# Tuning an antibody against a transposase domain

The binder covers a surface of helices and short loops, rich in arginine and glutamine, on an IS116/IS110/IS902 transposase C-terminal domain-containing protein from Actinomycetes.

Target: MRRAPGRLTTSTAQYWLQRWRGCLPPPADADQRAHRLGRDLAGYRRLRTDIDALDVEVVALLAETDGQILTTLPGVASVRAAAFAAHSLPIQRFPDAEHLYSATGLTPALYQSATLNRRGRISRQGLAEHRDALMGIAWGLSQCSPSFIERNAELHARGMAPIQARVALARHACRLSYRLLRTQQPFDEQRYRQGRLSGER

Starting antibody Fv: VH: EVQLVQSGGDLVQPGGSLRLSCAVSGFTFDNYRDTWVRQAPGRGLEWVSLIITERVTAYADSVKGRFTISRDNSKNTLYLQMNSLRVEDTAVYYCARSPGDESKVRTLDYWGQGTLVTVSS VL: DIQMTQSPSALSASVGDRVTITCQASQDIYKSLNWYQQKPGKAPKLLIYDASKLHTGVPSRFSGGGSGTDFTFTISSLQPEDIATYYCHQGLTRKITFGQGTKVELK

The two are predicted to dock like this:
Amino acid sequence: MRRAPGRLTTSTAQYWLQRWRGCLPPPADADQRAHRLGRDLAGYRRLRTDIDALDVEVVALLAETDGQILTTLPGVASVRAAAFAAHSLPIQRFPDAEHLYSATGLTPALYQSATLNRRGRISRQGLAEHRDALMGIAWGLSQCSPSFIERNAELHARGMAPIQARVALARHACRLSYRLLRTQQPFDEQRYRQGRLSGER
Amino acid sequence: EVQLVQSGGDLVQPGGSLRLSCAVSGFTFDNYRDTWVRQAPGRGLEWVSLIITERVTAYADSVKGRFTISRDNSKNTLYLQMNSLRVEDTAVYYCARSPGDESKVRTLDYWGQGTLVTVSS
Amino acid sequence: DIQMTQSPSALSASVGDRVTITCQASQDIYKSLNWYQQKPGKAPKLLIYDASKLHTGVPSRFSGGGSGTDFTFTISSLQPEDIATYYCHQGLTRKITFGQGTKVELK
């Protein structure tokens, strides 16, 4: 990305410096403002470099795990696959897809009474990461899989808000992800669609 | 009847290269994984590599960077390209193909007959 | 990596004897353990998968059991055609690993 909106470029910096030198006399804090901007830009570039390096590391780690198969899901890239895999592997921990879905917390501590949630902050933090990863998979599928696009359109036609529809899709996404992790076979849209048409979920 | 017919074994010098082939016939499952396993003379079995798709592959640490697994789906043939061969790579190499069945994850169901690779000076 | 330790490394038994082979994993592998038979000069043959399930066409005298880290393989009544080397194999991870093998011979 050569230039991004809002970023200070060398050309823009030269323009500002020339303009300030041409003014009688520069504002008293002009040099201090230029120093702060330079430090902020350097910090942003360092963070960007760190994020890119972490992304490369995540891709490399995912390639060593069963979670790699999740990247065959339409709209699911390595970072999202890794996030879900980190809380789902080894898949043998879960006897079926429903147990995996329960672990994501999208079925909140089912029908809890007015009493406090017994999972606590640590349990909720791990649940939130797992849940958010599954929601991201459901989002990717809803944008890129013809089967999930159709189901999403049906839910919206019934009046569901976008987030409600994504939550409704998340159970299907979890079942599909479980199958891929369990079988280690890539997603095949046509096979998935045929299973759906025959009444299988 | 499923058959895996192997070829490409040879005697080579250290540092040399070989490509092993495994031609599959009679296999009717749509989903499968392919595996290479080797067995040094008088030794046990050692996993070498697997392929599920061209982008989903794995390698034993002892061969990583030197060996490449691939397949040609139009010829229904599995390959193992072996570069920078070492004496310790001397073994009978087996290919195996397995259905992507939930009930038998990571089994090695159908095996080739084996082919000998000898690496010596 | 998951290490698989198989015991014994060799055994001798008579026709009709009960033969037991054990396999120990270095960590919990749940039920992801398989057993193979290999006769001299031949490729291995899958016998038992998922710790205890018989592969199609395998005689019922073969059985397996266990979960977690400790697994057993049993031939209830040894037959002459059962002379072979037997391997356990963990399938939990992508980097599958085998036990060292157990050579079964006639006494």

Binder residues carry H: or L: for the heavy or light chain, each numbered sequentially; target residues have no prefix. All structures and effects come from comparing computer models, not from measurement. Each variant is built on the current lead, initially the starting design.

## CDR-L3 and the heavy-chain loops

How would H:Y32H/H:T57L/L:L92N change the interaction with the target? Prediction: it would weaken it. H:Tyr32 in CDR-H1 has a backbone hydrogen bond to Gln185 that histidine loses, and position H:57 stays peripheral. L:Leu92 in CDR-L3 rests against Gln92, which asparagine only grazes. Either loss may outweigh the bonds gained elsewhere.

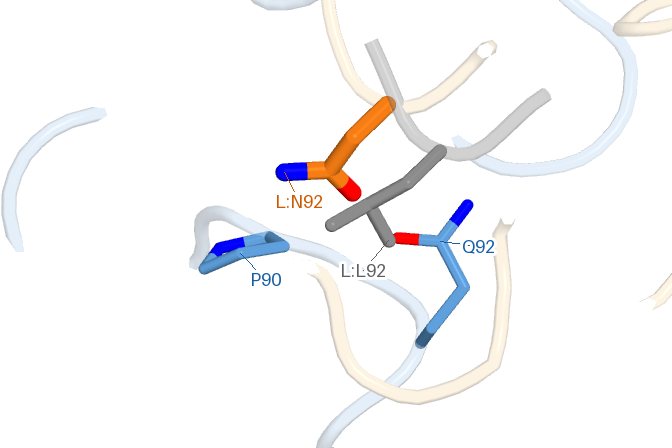
L:L92N near Pro90 and Gln92, with the old side chain gray, the new one orange and target residues blue. In every panel, a dashed line is a polar contact in that particular model; some don't hold up in repeat predictions, and the text doesn't count them.

Is binding worse or better with L:L92Y? Prediction: much worse. Tyrosine keeps leucine's contact with Gln92 and adds Pro90, so the contacts do not explain the drop.

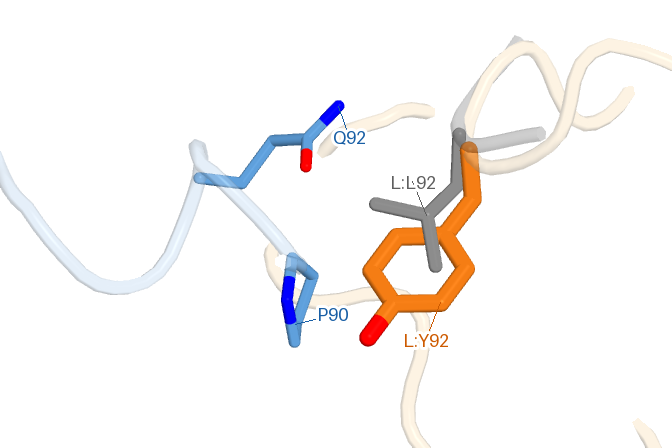
L:L92Y beside Pro90 and Gln92.

Is this binder improved by H:I52V/H:V105G/L:R94L? Prediction: it appears not; binding worsens sharply, and the antibody cannot be placed reliably. In the lead, H:Ile52 meets Gln184, H:Val105 meets Arg182, and L:Arg94 hydrogen-bonds to Gln68, Gln184 and the backbone of Ala63 and Thr65. Trimming two side chains while removing those bonds may be too much at once.

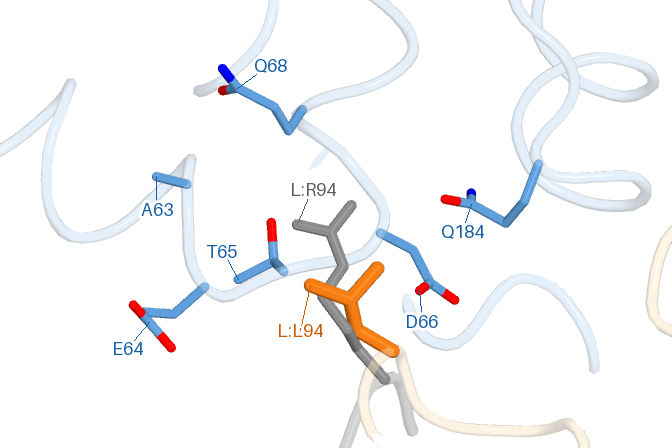
L:R94L with Ala63, Thr65, Gln68 and Gln184.

Is H:E102Y likely to strengthen binding? Prediction: no, it probably weakens it. Both residues lie against Arg182 and Thr183 from CDR-H3. With the contacts unchanged, a plausible cause is the loss of negative charge beside an arginine-rich helix.

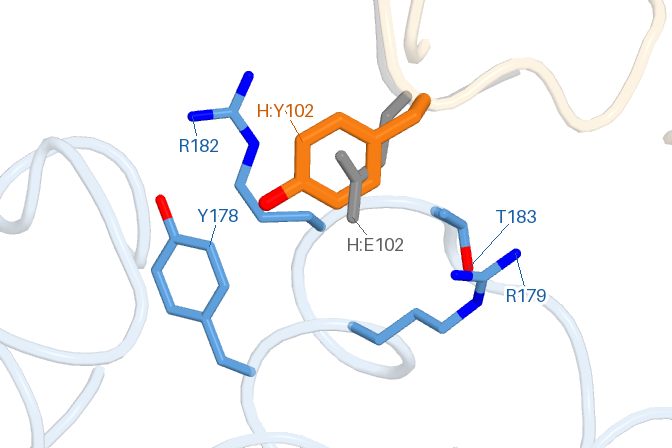
H:E102Y among Tyr178, Arg179, Arg182 and Thr183.

Is the H:R55H variant a stronger binder than the current lead? Prediction: no, equivalent. This CDR-H2 position hydrogen-bonds to Gln68 through backbone, which histidine does equally well. The lead keeps its arginine.

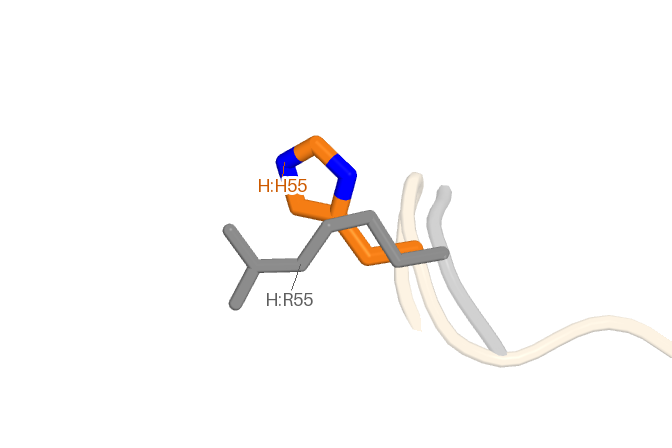
H:R55H, with no target residue close enough to draw.

How would L:L92D change the interaction? Prediction: it would weaken it greatly, leaving no dependable binding pose. Replacing the leucine against Gln92 with a short acid may put a charge where shedding water is costly.

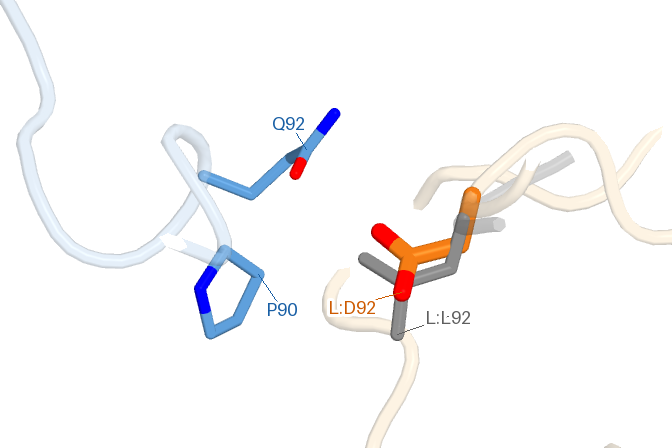
L:L92D near Pro90 and Gln92, with the variant laid onto the earlier design's pose.

## The hydrophobic contacts of CDR-H2 and CDR-H3

Is binding worse or better with H:V56I? Prediction: better. Valine touches Ile69, while isoleucine, one carbon larger, also reaches Gln68. It probably fits this helix more snugly while keeping the same branched, nonpolar character. This variant becomes the current lead.

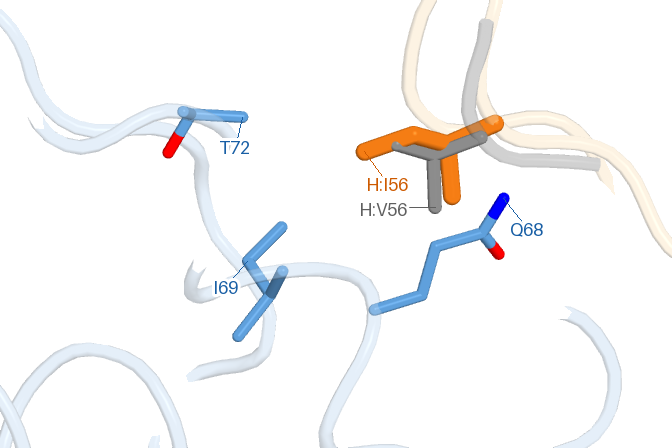
H:V56I beside Gln68, Ile69 and Thr72.

Is this binder improved by H:V105A? Prediction: it appears not; little changes. Valine lies against Arg182 and the smaller alanine against Thr183, apparently an even trade. The lead stays as it is.

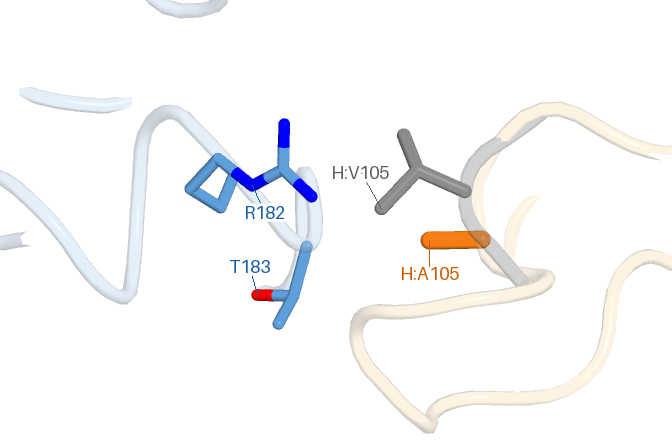
H:V105A beside Arg182 and Thr183.

Is H:G100E/H:V105A/L:S32E likely to strengthen binding? Prediction: yes, likely. H:Gly100 only skims Gln185, whereas glutamate forms a backbone hydrogen bond to it. H:Ala105 nestles against Thr183 and Gln185. In CDR-L1, L:Glu32 reaches Gln92 and hydrogen-bonds where serine hardly made contact. Meanwhile, CDR-H1 gives up its bonds to Gln185 and Arg191.

Since alanine alone is neutral, the glutamates plausibly help, though neither is tested separately. All three mutations join the current lead.

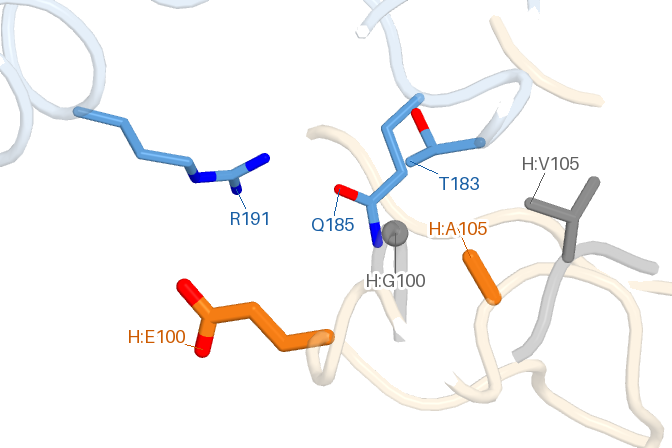
H:V105A and H:G100E near Thr183, Gln185 and Arg191, with the old binder laid onto the new pose.

## Around Arg179 and Gln92

Is the H:D101H/H:E102Q/L:Y30N variant a stronger binder than the current lead? Prediction: no, far weaker. In this lead H:Glu102 forms a salt bridge with Arg179, which neutral glutamine cannot. L:Tyr30 spans Pro90, Gln92 and Arg93, but asparagine retains only Gln92. Histidine loses H:Asp101's faint contact with Gln185, and the bond from H:Glu100 also goes. Lost charge and lost aromatic surface may both contribute.

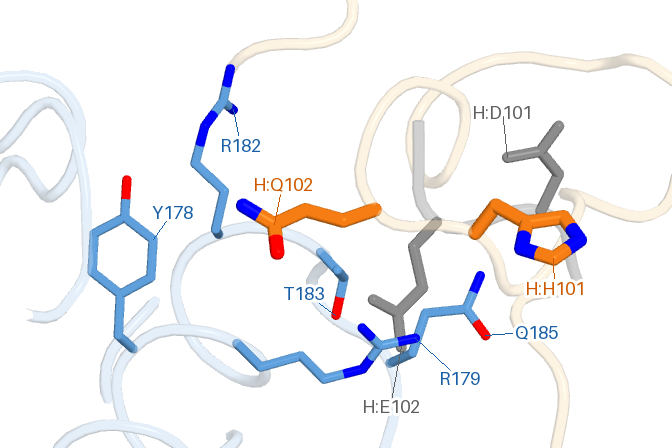
H:E102Q and H:D101H near Arg179, Arg182, Thr183 and Gln185.

How would H:E102Q/L:E32L/L:L92R change the interaction? Prediction: it would weaken it severely. The Arg179 salt bridge disappears again. Leucine at L:32 touches Gln92 but cannot hydrogen-bond to it, and arginine at L:92 leaves Gln92 to brush Asp66 and Pro90. The blame cannot be assigned to one mutation.

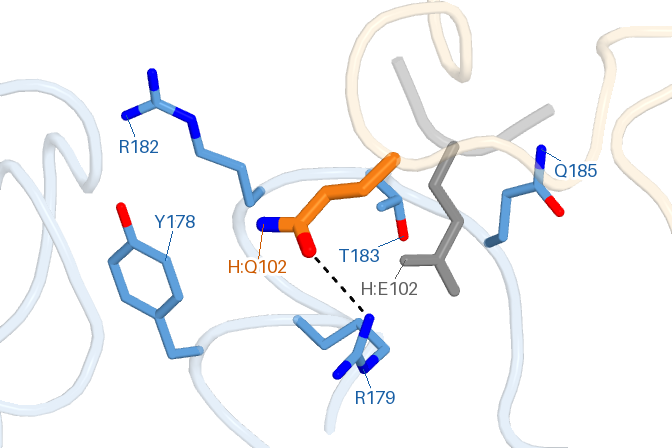
H:E102Q near Arg179, Arg182 and Thr183.

Is binding worse or better with L:L92Y on the current lead? Prediction: neither; essentially unchanged. Tyrosine again adds Pro90 to the Gln92 contact, this time without the heavy penalty. The contacts do not say why, but a mutation's effect can depend on the rest of the binder. Leucine stays.

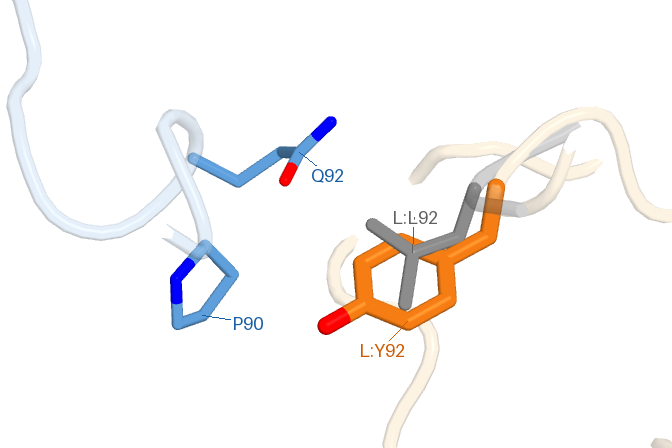
L:L92Y beside Pro90 and Gln92.

Is this binder improved by H:I52M/L:L92Y/L:R94S? Prediction: it appears not; binding stays about level. Methionine keeps isoleucine's contacts with Ile69 and Pro186, and tyrosine stays against Gln92. Serine gives up L:Arg94's hydrogen bond to Gln68. New CDR-H1 contacts with Asp188, Gln190 and Arg191 may offset this and other losses. The lead is unchanged.

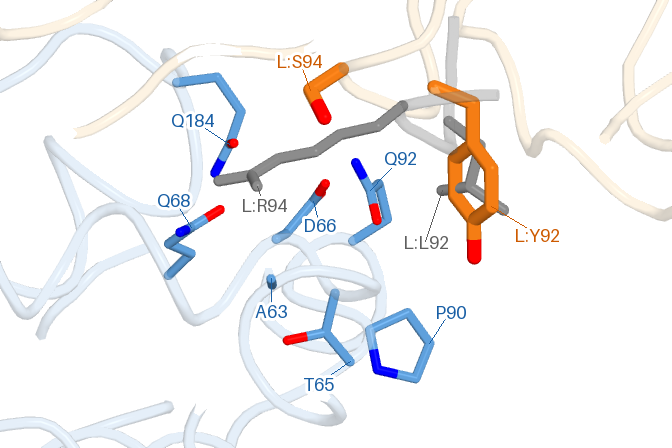
L:R94S and L:L92Y with Asp66, Gln68, Pro90, Gln92 and Gln184.

## The charged side chains of CDR-H3

Is H:R106E likely to strengthen binding? Prediction: no, it probably weakens it drastically, and no trustworthy pose emerges. H:Arg106 forms a salt bridge with Asp66 and hydrogen-bonds to the backbone of Leu181 and Arg182. Glutamate would be expected to repel Asp66, and it cannot donate hydrogen bonds to backbone carbonyls.

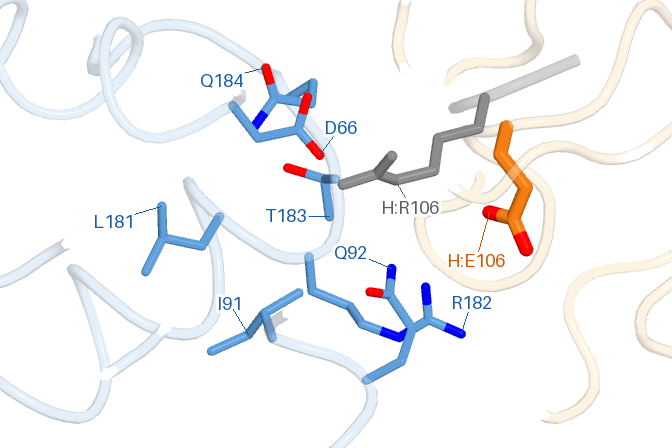
H:R106E with Asp66, Leu181 and Arg182.

Is the H:R55K/H:R106N/L:L92A variant a stronger binder than the current lead? Prediction: no, much weaker. Asparagine at H:106 still bonds to the Arg182 backbone but loses Asp66 and Leu181. Lysine at H:55 loses the backbone bond to Gln68, while alanine at L:92 gains one to Gln92. The missing salt bridge is a likely contributor, though it is not isolated here.

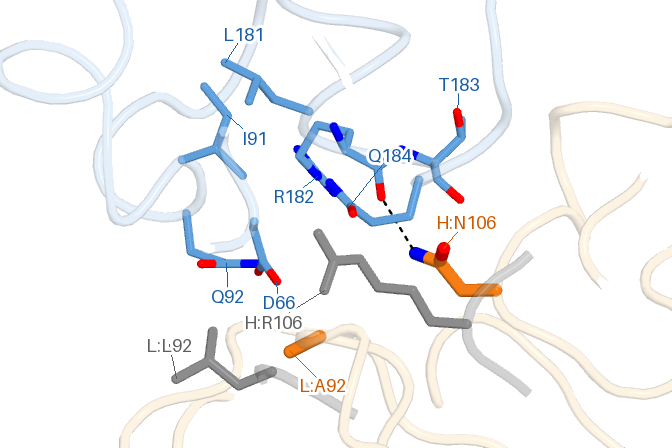
H:R106N and L:L92A with Asp66, Gln92, Arg182 and Thr183.

How would H:N31P/H:I56P/H:E102R change the interaction? Prediction: it would weaken it greatly. Proline at H:31 loses Pro186, and proline at H:56 loses Gln68 and Ile69, perhaps because the rigid rings reshape their loops. Arginine at H:102 replaces a salt bridge with positive charge close to Arg179 and Arg191, which probably repels.

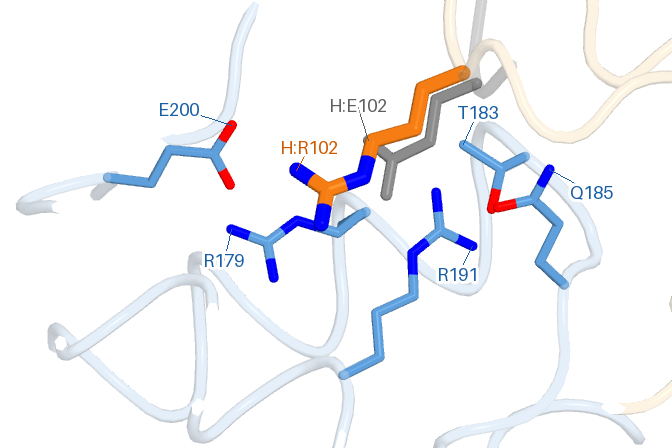
H:E102R near Arg179, Thr183 and Arg191.

## What the target asks of a binder

The best design overall carries H:V56I/H:G100E/H:V105A/L:S32E. It has a confidently modelled interface and is predicted to bind far better than the start.

Final design: VH: EVQLVQSGGDLVQPGGSLRLSCAVSGFTFDNYRDTWVRQAPGRGLEWVSLIITERITAYADSVKGRFTISRDNSKNTLYLQMNSLRVEDTAVYYCARSPEDESKARTLDYWGQGTLVTVSS VL: DIQMTQSPSALSASVGDRVTITCQASQDIYKELNWYQQKPGKAPKLLIYDASKLHTGVPSRFSGGGSGTDFTFTISSLQPEDIATYYCHQGLTRKITFGQGTKVELK

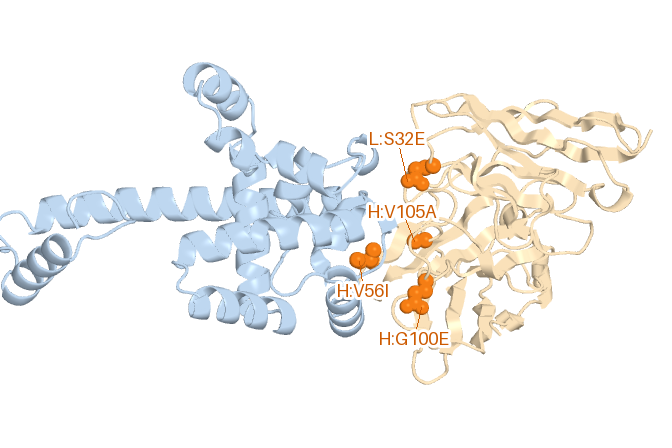
The whole final complex, with the target pale blue, the binder pale orange and side chains that differ from the start as orange spheres.

The predictions favor matched charges in CDR-H3: arginine at H:106 for Asp66 and the Leu181–Arg182 backbone, and glutamate at H:102 for Arg179. They favor nonpolar contact around Ile69 and Pro186, with isoleucine at H:56 and isoleucine or methionine at H:52. On the light chain, they support tyrosine at L:30 across Pro90, Gln92 and Arg93, and leucine at L:92. Glutamates at L:32 and H:100, bonding to Gln92 and Gln185, are favored as part of a combination.

There appears to be room for histidine at H:55, alanine at H:105 and, in at least one combination, serine at L:94. The predictions argue against neutralizing or reversing the charges at H:102 and H:106, and against aspartate at L:92, where tyrosine is also unreliable. Prolines at H:31 and H:56 look risky, though they are seen only alongside a charge reversal.